# An antibody against the helical surface of a MarR regulator

The site on this MarR family DNA-binding transcriptional regulator from Negativicutes mixes two kinds of chemistry. Its helices display phenylalanines and leucines beside lysines and carboxylates, so a binder has to cover greasy surface while leaving the charges either paired or in water. The structures and binding effects described here are computed, and would need testing at the bench.

Target sequence: MEKTDTVVHQLYQTTRIITKEINRLLEQYELHSSEWTVIASIKEKGVVSQIVLAEHLNIEPSAISKSLISLEKKGLIQREEGLDKREKRVSLTEKAMGLYPTWEHIVKQHRNQLLQGVSAEKLDDLFLTLKTIFFNAQNITKS

Starting antibody Fv: VH: EVKLLESGGGLVKPGGSLKLSCTASGISLSSQLLSWVRQIPEKRLEWVASIVNPTIIQYPDSVAGRFTISRDNVRNILYLQMSSLRSEDTALYYCARLDYLDYWGQGTLVTVSS VL: DIVMTQAAFSNPVTLGTSASISCRSTKSSFLFSPWNLIYWYLQKPGQSPQLLIYQNSNRASGVPNRFSSSGSGTDFTLRISRVEAEDVGVYYCAQEEQFQFTFGGGTKLEIK

The two are predicted to dock like this:
């Protein structure tokens, strides 16, 4: 088995198991990991458009639209009125802002557990390696 | 100890060419992400080239098409080939490790003047 | 395109007091963005730039804990508690996206 095949396979497997556990941990709040990712991005950006979220998160426009519909039904996001009504902009509701510290704590604790035994130097190397792979993946799409 | 040393700077006329070198010791360039950054003396820093690998090479619009970054992994040297030089290219040129730009050389001065 | 804005001078500070240096970017630094992160550098007189802060808030090796960074989105601040004479120099913020760095114009820290 080639090292390149092994590394890419391991990356997919690692991502899947992380996602599975986050889904389990957030289940009691009826929150999916994909919805958490959208909430976190809105929290960080404030008022943000659906287009910006899709680009930022590297997900299909239809997938982001489904997440926003689900979050709106849960009362976790709201449509932001603005100067340009052609731009669909969203923000977190007071309900979401109130629950956010609880969700963030759960996700941060899981992340701390995942990274046990990984030195700061190894994390820096891993980050740069993933950044290189990400850039290559984008350039393949653009060529 | 990692040490980066730039050389090849000097006086050149507008429209001319110059090749800068950056020799490295204490580190193998074959596994490194590398860049060139320039500074007009006591003024703003400007990134001018990055090389991650043969397929990831980046330049800002201000130098694209005129500058070429490359490296010789056997000799452990990073290069910056500059052509069609302009007076605004006058600067102190640093090589740096692209990893957060955490290691910098001392710089080599390029002066473009008639 | 990213533009990083800094004031050219800080207010002069007395040794032992705190200083703050502000930086504003036209593009937000986000956790889930395609890897655009904030960095701080110090250039002491006659020296090459040295890294102080990487990836928004991580202190580089050997940098005293009196240096810290805060802020999010587009507004960032480098704070220096108990300023020392050796802190004199020009402080640059930078934003990196996909191996392309954009530097602020630099802020000169002056001692009264």
């Amino acid at each position: 088995m080639e090292k390149t095949d092994t590394v890419v396979h391991q990356l997919y497997q690692t991502t899947r198991i992380i996602t599975k556990e986050i889904n389990r941990l957030l289940e009691q709040y009826e929150l999916h990991s994909s919805e958490w990712t959208v909430i976190a991005s809105i929290k960080e950006k404030g008022v943000v458009s659906q287009i910006v979220l899709a680009e930022h998160l590297n997900i299909e426009p239809s997938a982001i639209s489904k997440s926003l519909i689900s979050l709106e039904k849960k009362g976790l996001i709201q449509r932001e009125e603005g100067l340009d009504k052609r731009e669909k902009r969203v923000s977190l509701t007071e309900k979401a802002m109130g629950l956010y510290p609880t969700w963030e704590h759960i996700v941060k604790q899981h992340r701390n557990q995942l990274l046990q035994g990984v030195s700061a130097e190894k994390l820096d190397d891993l980050f740069l390696t993933l950044k290189t792979i990400f850039f290559n993946a984008q350039n393949i799409t653009k060529s | 100890e990692v040490k980066l040393l730039e050389s090849g700077g000097g006086l050149v006329k507008p429209g001319g060419s110059l090749k800068l070198s950056c020799t490295a010791s204490g580190i193998s360039l074959s596994s490194q992400l590398l860049s060139w950054v320039r500074q007009i003396p006591e003024k703003r820093l400007e990134w001018v080239a990055s090389i991650v690998n043969p397929t990831i090479i980046q330049y800002p619009d201000s130098v694209a098409g005129r500058f070429t970054i490359s490296r010789d992994n056997v000799r452990n040297i990073l290069y910056l080939q500059m052509s069609s030089l302009r007076s605004e290219d006058t600067a102190l040129y640093y090589c740096a490790r692209l990893d957060y730009l955490d290691y910098w050389g001392q710089g080599t001065l390029v002066t473009v003047s008639s | 395109d990213i533009v990083m804005t800094q004031a050219a001078f800080s207010n002069p500070v007395t040794l032992g007091t705190s200083a703050s240096i502000s930086c504003r970017s036209t593009k937000s630094s986000f956790l889930f963005s395609p890897w655009n992160l904030i960095y701080w550098y110090l250039q002491k007189p006659g020296q090459s730039p040295q890294l102080l802060i990487y990836q928004n808030s991580n202190r580089a090796s050997g940098v005293p804990n009196r240096f810290s960074s805060s802020g999010s989105g587009t507004d960032f601040t480098l704070r220096i508690s108990r300023v020392e004479a050796e802190d004199v120099g020009v402080y640059y913020c930078a934003q990196e996206e996909q191996f392309q760095f954009t530097f602020g114009g630099g802020t000169k820290l002056e001692i009264k």

HC and LC mark the antibody's heavy and light chains, and residues without a prefix belong to the target. Numbering is sequential along each chain and follows no antibody scheme.

At the start, both chains meet the helix running from Asp124 to Gln138, where LC Glu96 forms a salt bridge with Lys131. CDR-L1 also reaches a second patch around Glu44, Lys45 and His56. Each variant is made from the incumbent, the best design so far, and compared with it.

## The Asp125 edge and the loops along the helix

The first variant puts arginine in place of HC Gln32, a CDR-H1 residue with no steady target contact. It is a better predicted binder and becomes the incumbent. The arginine forms a salt bridge with Asp125, and HC Ile56 picks up Thr132, while LC Phe30 leaves His56 and LC Trp35 leaves Phe127. The longer, positive side chain probably helps by reaching a carboxylate that glutamine leaves unused.

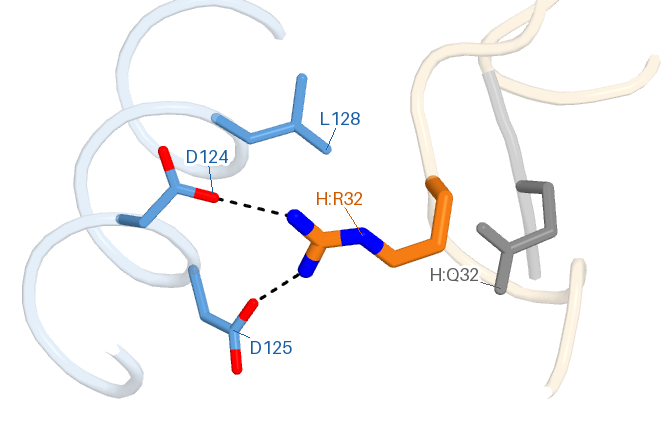
Arginine (orange, new) in place of HC Gln32 (gray, old), with the target's Asp124, Asp125 and Leu128 in blue. Each close-up shows one of several predicted models, with close polar atoms joined by dashes; the discussion ignores those that don't recur across predictions.

Next come lysine in place of HC Arg32, tyrosine in place of LC Ser28, valine in place of LC Pro34 and aspartate in place of LC Glu96. The arginine and glutamate make the bridges to Asp125 and Lys131, the serine hydrogen-bonds to Lys45, and the proline rests on Phe127 and Lys131. Predicted affinity is about level, so the incumbent stays. Lysine fails to hold Asp125 and valine keeps only Phe127, but aspartate preserves the Lys131 bridge and tyrosine lies against Lys45 and His56. New packing may offset the lost charge pair.

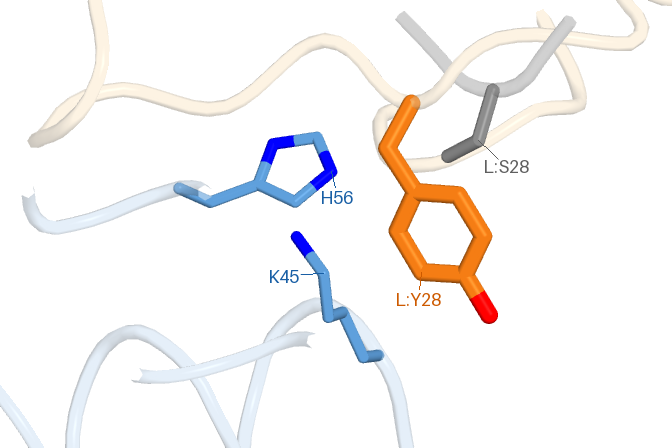
Tyrosine in place of LC Ser28, with Lys45 and His56.

In CDR-H3, tyrosine goes in place of HC Asp99, which has no steady partner in the incumbent. The change is predicted to be harmless but brings no gain, and is dropped. The ring meets Phe127 and Lys131 and LC Phe30 regains His56, while HC Ile56 loses Thr132. The contacts do not explain why the added packing earns nothing.

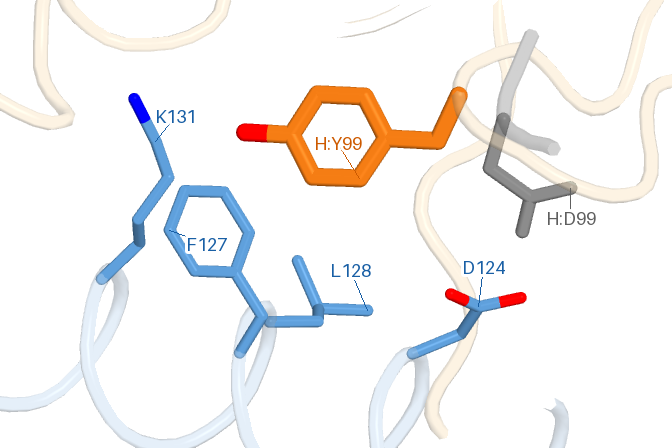
Tyrosine in place of HC Asp99, with Asp124, Phe127, Leu128 and Lys131.

## CDR-L1 and the patch around Lys45

One variant combines phenylalanine in place of HC Ser31, histidine in place of LC Phe30, tryptophan in place of LC Leu31 and glutamate in place of LC Pro34. The serine only grazes Leu128, as the leucine does Glu44, whereas LC Phe30 lies on Glu44 and Lys45 and the proline on Phe127 and Lys131. It comes out even in the prediction and is set aside. The two large new rings remain marginal, and neither histidine nor glutamate finds a steady contact. The packing given up may be worth little in this pose.

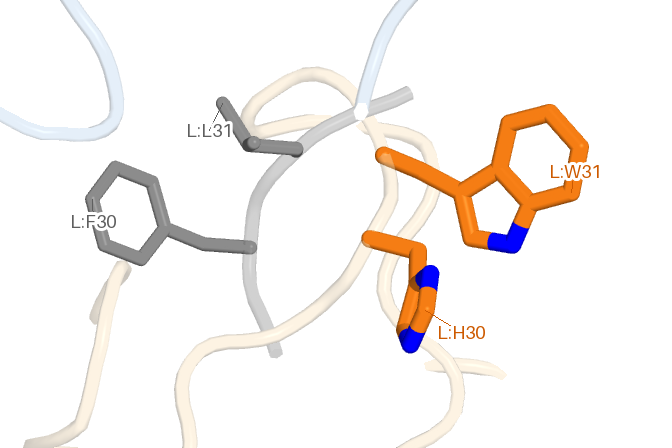
Histidine in place of LC Phe30 and tryptophan in place of LC Leu31, with the old binder laid onto the new pose.

Lysine in place of LC Pro34 alters that same contact with Phe127 and Lys131, this time alone. Predicted binding is essentially unchanged, and the proline stays. Lysine keeps the Phe127 contact, and LC Phe30 regains His56. Taken with valine and glutamate, this suggests a tolerant position.

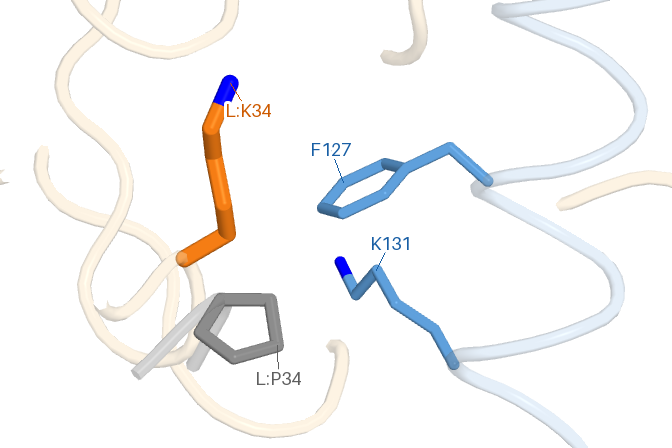
Lysine in place of LC Pro34, with Phe127 and Lys131.

The next variant has asparagine in place of HC Arg32, aspartate in place of HC Gln58, aspartate in place of LC Phe32 and tyrosine in place of LC Trp35. The old residues engage Asp125, Phe135, Ala40 and Phe134, respectively. It is a far poorer predicted binder and is discarded. The complex cannot be placed reliably, so there are no new contacts to read. Removing a salt bridge while bringing carboxylates up to nonpolar surface is a plausible cause, though no single change can be blamed.

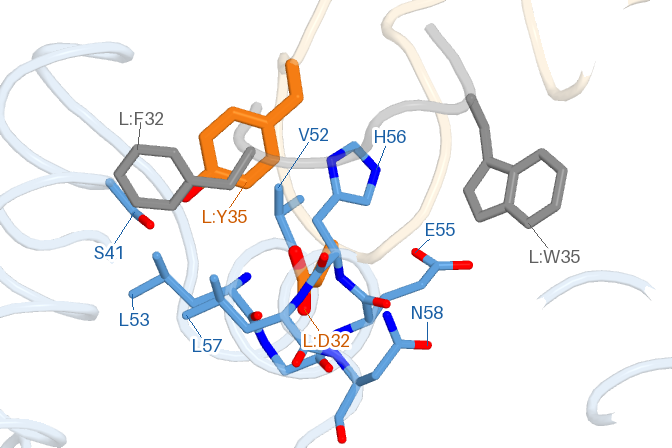
Tyrosine in place of LC Trp35 and aspartate in place of LC Phe32, laid onto the earlier design's pose, with Ser41 and the stretch from Val52 to Asn58.

Now tryptophan goes in place of LC Phe30, which lies on Glu44 and Lys45, and leucine in place of LC Ser33, which has no steady contact. Predicted affinity rises, and both changes enter the incumbent. The indole keeps the old partners, extends over Ser41, Val52 and His56, and hydrogen-bonds to His56. The backbone of LC Leu33 also bonds to His56, that of LC Ser29 to Lys45, and LC Trp35 to the His56 backbone. A broad ring with a hydrogen-bond donor seems suited to this partly polar patch, but the two changes share the credit.

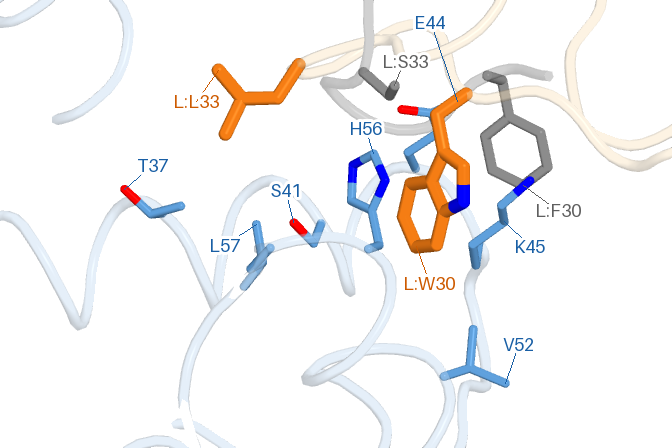
Tryptophan in place of LC Phe30 and leucine in place of LC Ser33, with target residues including Ser41, Glu44, Lys45, Val52 and His56.

Another variant puts valine in place of HC Gln58, tryptophan in place of LC Ser28, aspartate in place of LC Trp30 and leucine in place of LC Phe32. The glutamine rests on Phe135, the serine brushes Lys45, and LC Trp30 spans the patch just described. The phenylalanine covers Thr37 and Ala40, with backbone bonds to Glu44 and His56. This set comes out behind in the prediction and is not kept. Valine retains Phe135 and the new tryptophan reaches Glu44 and Lys45, but aspartate holds only His56 and leucine only Ala40. Backbone bonds along the loop disappear, suggesting that the displaced aromatics help seat it.

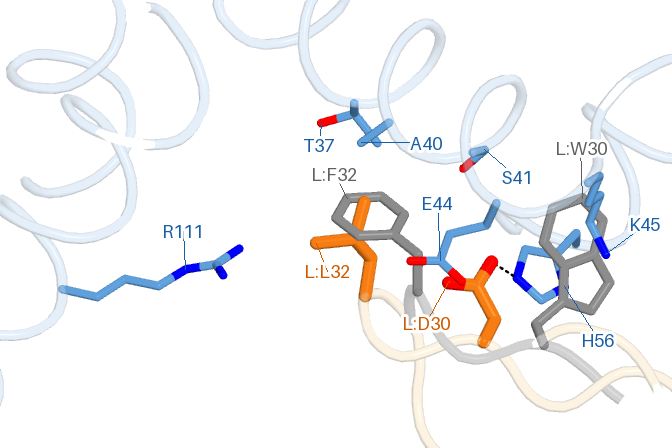
Aspartate in place of LC Trp30 and leucine in place of LC Phe32, with target residues including Thr37, Ala40, Glu44, Lys45 and His56.

Valine in place of LC Ser29 changes a residue that bonds to Lys45 through its backbone. This is predicted to boost binding and is carried forward. The bond persists, LC Trp30 trades Glu44 for Val48, and LC Leu33 loses its bond to His56. These contacts offer no clear explanation, although a beta-branched residue might restrict the loop to a useful shape.

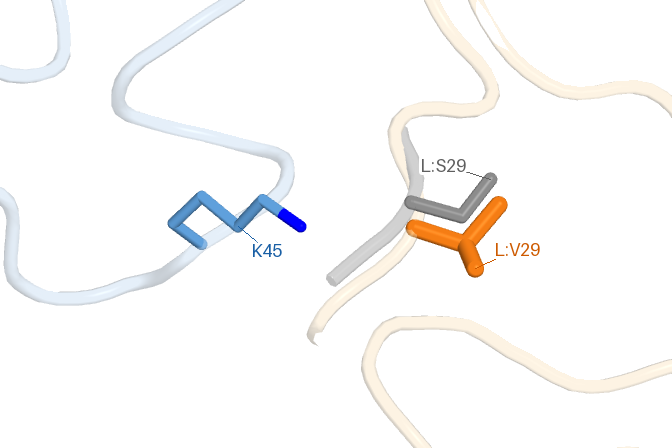
Valine in place of LC Ser29, with Lys45.

## The light chain at Phe135 and Lys45

The next changes are asparagine in place of HC Ser31, glutamate in place of HC Asn53, valine in place of LC Leu31 and tyrosine in place of LC Phe99. The two HC residues just skim Leu128 and Thr132, respectively, and the leucine's backbone bonds to Glu44. The phenylalanine, in CDR-L3, sits among Leu128, Lys131 and Phe135. Predicted affinity falls, and the incumbent stands. Tyrosine gains hydrogen bonds to Thr132 but leaves Leu128. The new HC residues make little or no contact, and the Glu44 bond survives, while LC Val29 loses its bond to Lys45. The new polar contacts may not repay those losses, though the changes cannot be separated.

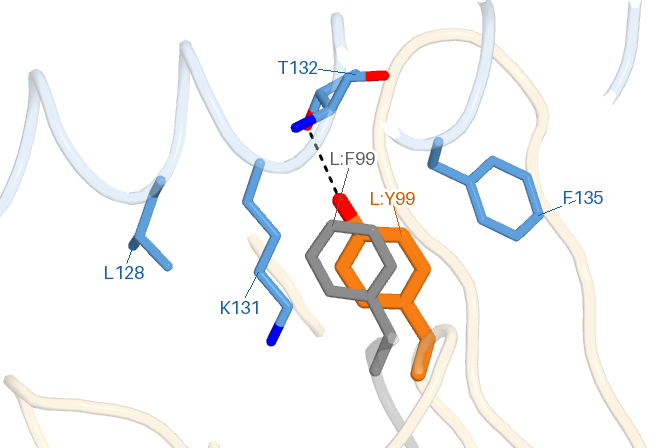
Tyrosine in place of LC Phe99, with Leu128, Lys131, Thr132 and Phe135.

Leucine in place of LC Phe99 isolates the position between Leu128, Lys131 and Phe135. The change is predicted to be harmful, so phenylalanine stays. Leucine reaches only Phe135, and LC Phe32 also slips off Thr37. Hydrophobicity alone appears insufficient here, where the ring's breadth probably lets it span neighbouring helical turns.

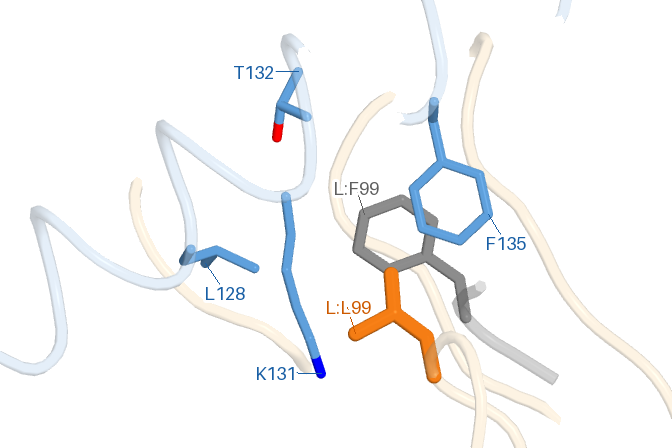
Leucine in place of LC Phe99, with Leu128, Lys131, Thr132 and Phe135.

Tyrosine in place of LC Ser28 now appears on its own, with the serine hydrogen-bonded to Lys45. It is predicted to be neutral and is not adopted. The ring leans on Lys45, LC Val29 loses its backbone bond there, and LC Trp30 moves from Val48 back to Glu44. This looks like an even exchange of hydrogen bonding for packing.

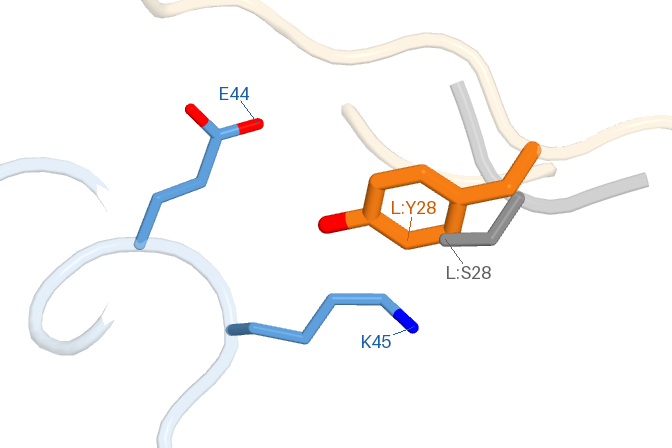
Tyrosine in place of LC Ser28, with Glu44 and Lys45.

## The helix face from Asp124 to Phe135

This variant has valine in place of HC Ile56, proline in place of both HC Tyr100 and HC Leu101, and isoleucine in place of LC Trp35. The old isoleucine touches Phe135, the tyrosine Glu121 and Asp124, and the tryptophan His56 and Phe134, while the leucine has no steady contact. It comes out ahead in the prediction and becomes the incumbent. HC Val56 keeps Phe135, HC Pro100 keeps Asp124 and LC Ile35 keeps Phe134. HC Pro101 stays off the target, and HC Asp99 now settles on Leu128. The prolines may stiffen CDR-H3 while smaller side chains ease the fit, but no variant isolates either effect.

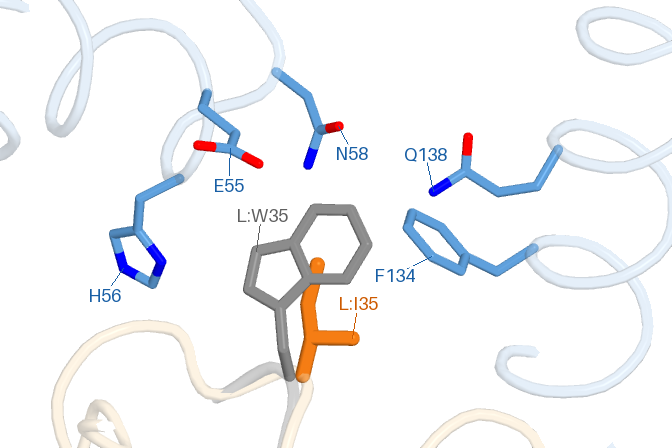
Isoleucine in place of LC Trp35, with Glu55, His56, Asn58, Phe134 and Gln138.

Arginine in place of LC Leu31 is then paired with glutamine in place of LC Glu96. The leucine lies against Glu44 and bonds to it through the backbone, and the glutamate pairs with Lys131. Predicted affinity falls steeply, and neither change is kept. Arginine retains only the backbone bond, and glutamine scarcely reaches Lys131. The heavy chain also loses its Asp125 bridge and its CDR-H3 contacts with Asp124 and Leu128. Neutralizing the partner of Lys131 is a likely cause, since aspartate keeps that bridge in an earlier, neutral variant, but the arginine may contribute.

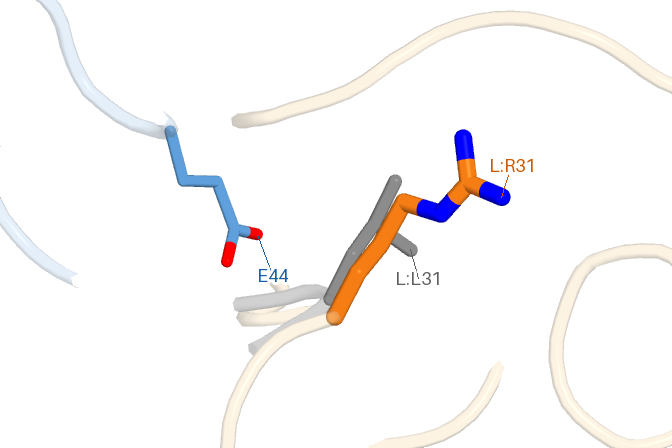
Arginine in place of LC Leu31, with Glu44.

Next are proline in place of HC Asn53, methionine in place of HC Val56, proline in place of LC Leu31 and valine in place of LC Ile35. The asparagine is at the fringe of Thr132, and the others contact Phe135, Glu44 and Phe134, respectively. The set is predicted to diminish binding greatly and is dropped. Methionine adds Thr132 and CDR-L1 gains some nonpolar contacts, but LC Val35 loses Phe134. LC Pro31, which lacks an amide hydrogen, makes no backbone bond to Glu44. The LC Val29 bond to Lys45 goes too, as does CDR-H3 packing on Asp124 and Leu128. A disturbed CDR-L1 backbone probably accounts for part of the drop.

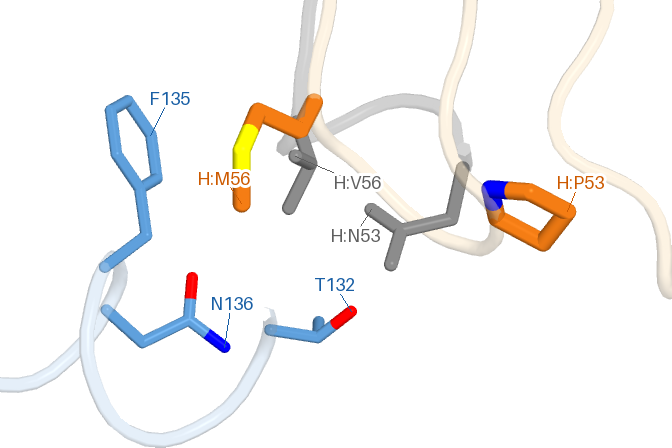
Methionine in place of HC Val56 and proline in place of HC Asn53, with Thr132, Phe135 and Asn136.

Tryptophan in place of HC Val56 enlarges a CDR-H2 residue resting on Phe135. This is a poorer predicted binder, and valine stays. The indole touches Phe135 and Asn139 and hydrogen-bonds to Asn136, yet HC Gln58 loses Phe135 and CDR-H3 lets go of Asp124 and Leu128. Its bulk may lever the heavy chain away from the helix.

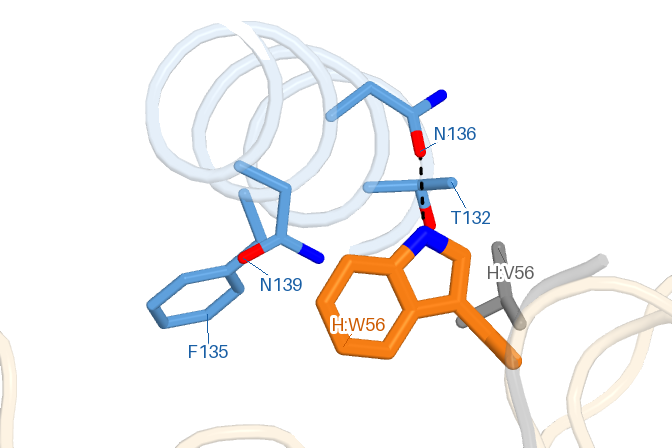
Tryptophan in place of HC Val56, with Thr132, Phe135, Asn136 and Asn139.

## The whole interface

The best design carries HC Arg32, HC Val56, HC Pro100 and HC Pro101, together with LC Val29, LC Trp30, LC Leu33 and LC Ile35. It is a far better predicted binder than the starting antibody, and its interface is modelled with confidence.

Final sequence: VH: EVKLLESGGGLVKPGGSLKLSCTASGISLSSRLLSWVRQIPEKRLEWVASIVNPTVIQYPDSVAGRFTISRDNVRNILYLQMSSLRSEDTALYYCARLDPPDYWGQGTLVTVSS VL: DIVMTQAAFSNPVTLGTSASISCRSTKSVWLFLPINLIYWYLQKPGQSPQLLIYQNSNRASGVPNRFSSSGSGTDFTLRISRVEAEDVGVYYCAQEEQFQFTFGGGTKLEIK

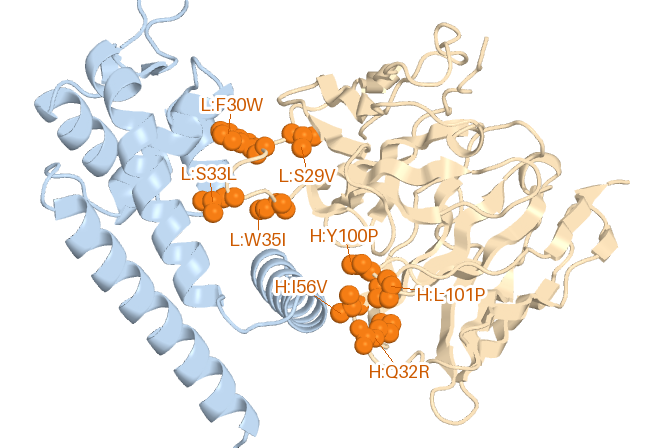
The final complex, with the target pale blue, the binder pale orange and the side chains that differ from the start as orange spheres.

Along the target's helix, the predictions favor paired charges beside closely fitted packing. That means a carboxylate at LC 96 for Lys131, arginine at HC 32 for Asp125, and phenylalanine at LC 99 across Leu128, Lys131, Thr132 and Phe135. Modest branched side chains suffice at HC 56 for Phe135 and at LC 35 for Phe134, in company with a proline-bearing CDR-H3 lying on Asp124 and Leu128.

At the second patch, they favor tryptophan at LC 30, phenylalanine at LC 32 and valine at LC 29, on a loop whose backbone can bond to Glu44, Lys45 and His56. LC 28 and LC 34 appear more forgiving.

The predictions argue directly against shrinking LC Phe99 to leucine or putting tryptophan at HC 56. With less certainty, because the changes come in groups, they also argue against neutralizing LC Glu96, placing proline at LC 31 or replacing the CDR-L1 aromatics with acids. On this surface, a new local contact has to be weighed against what it displaces elsewhere.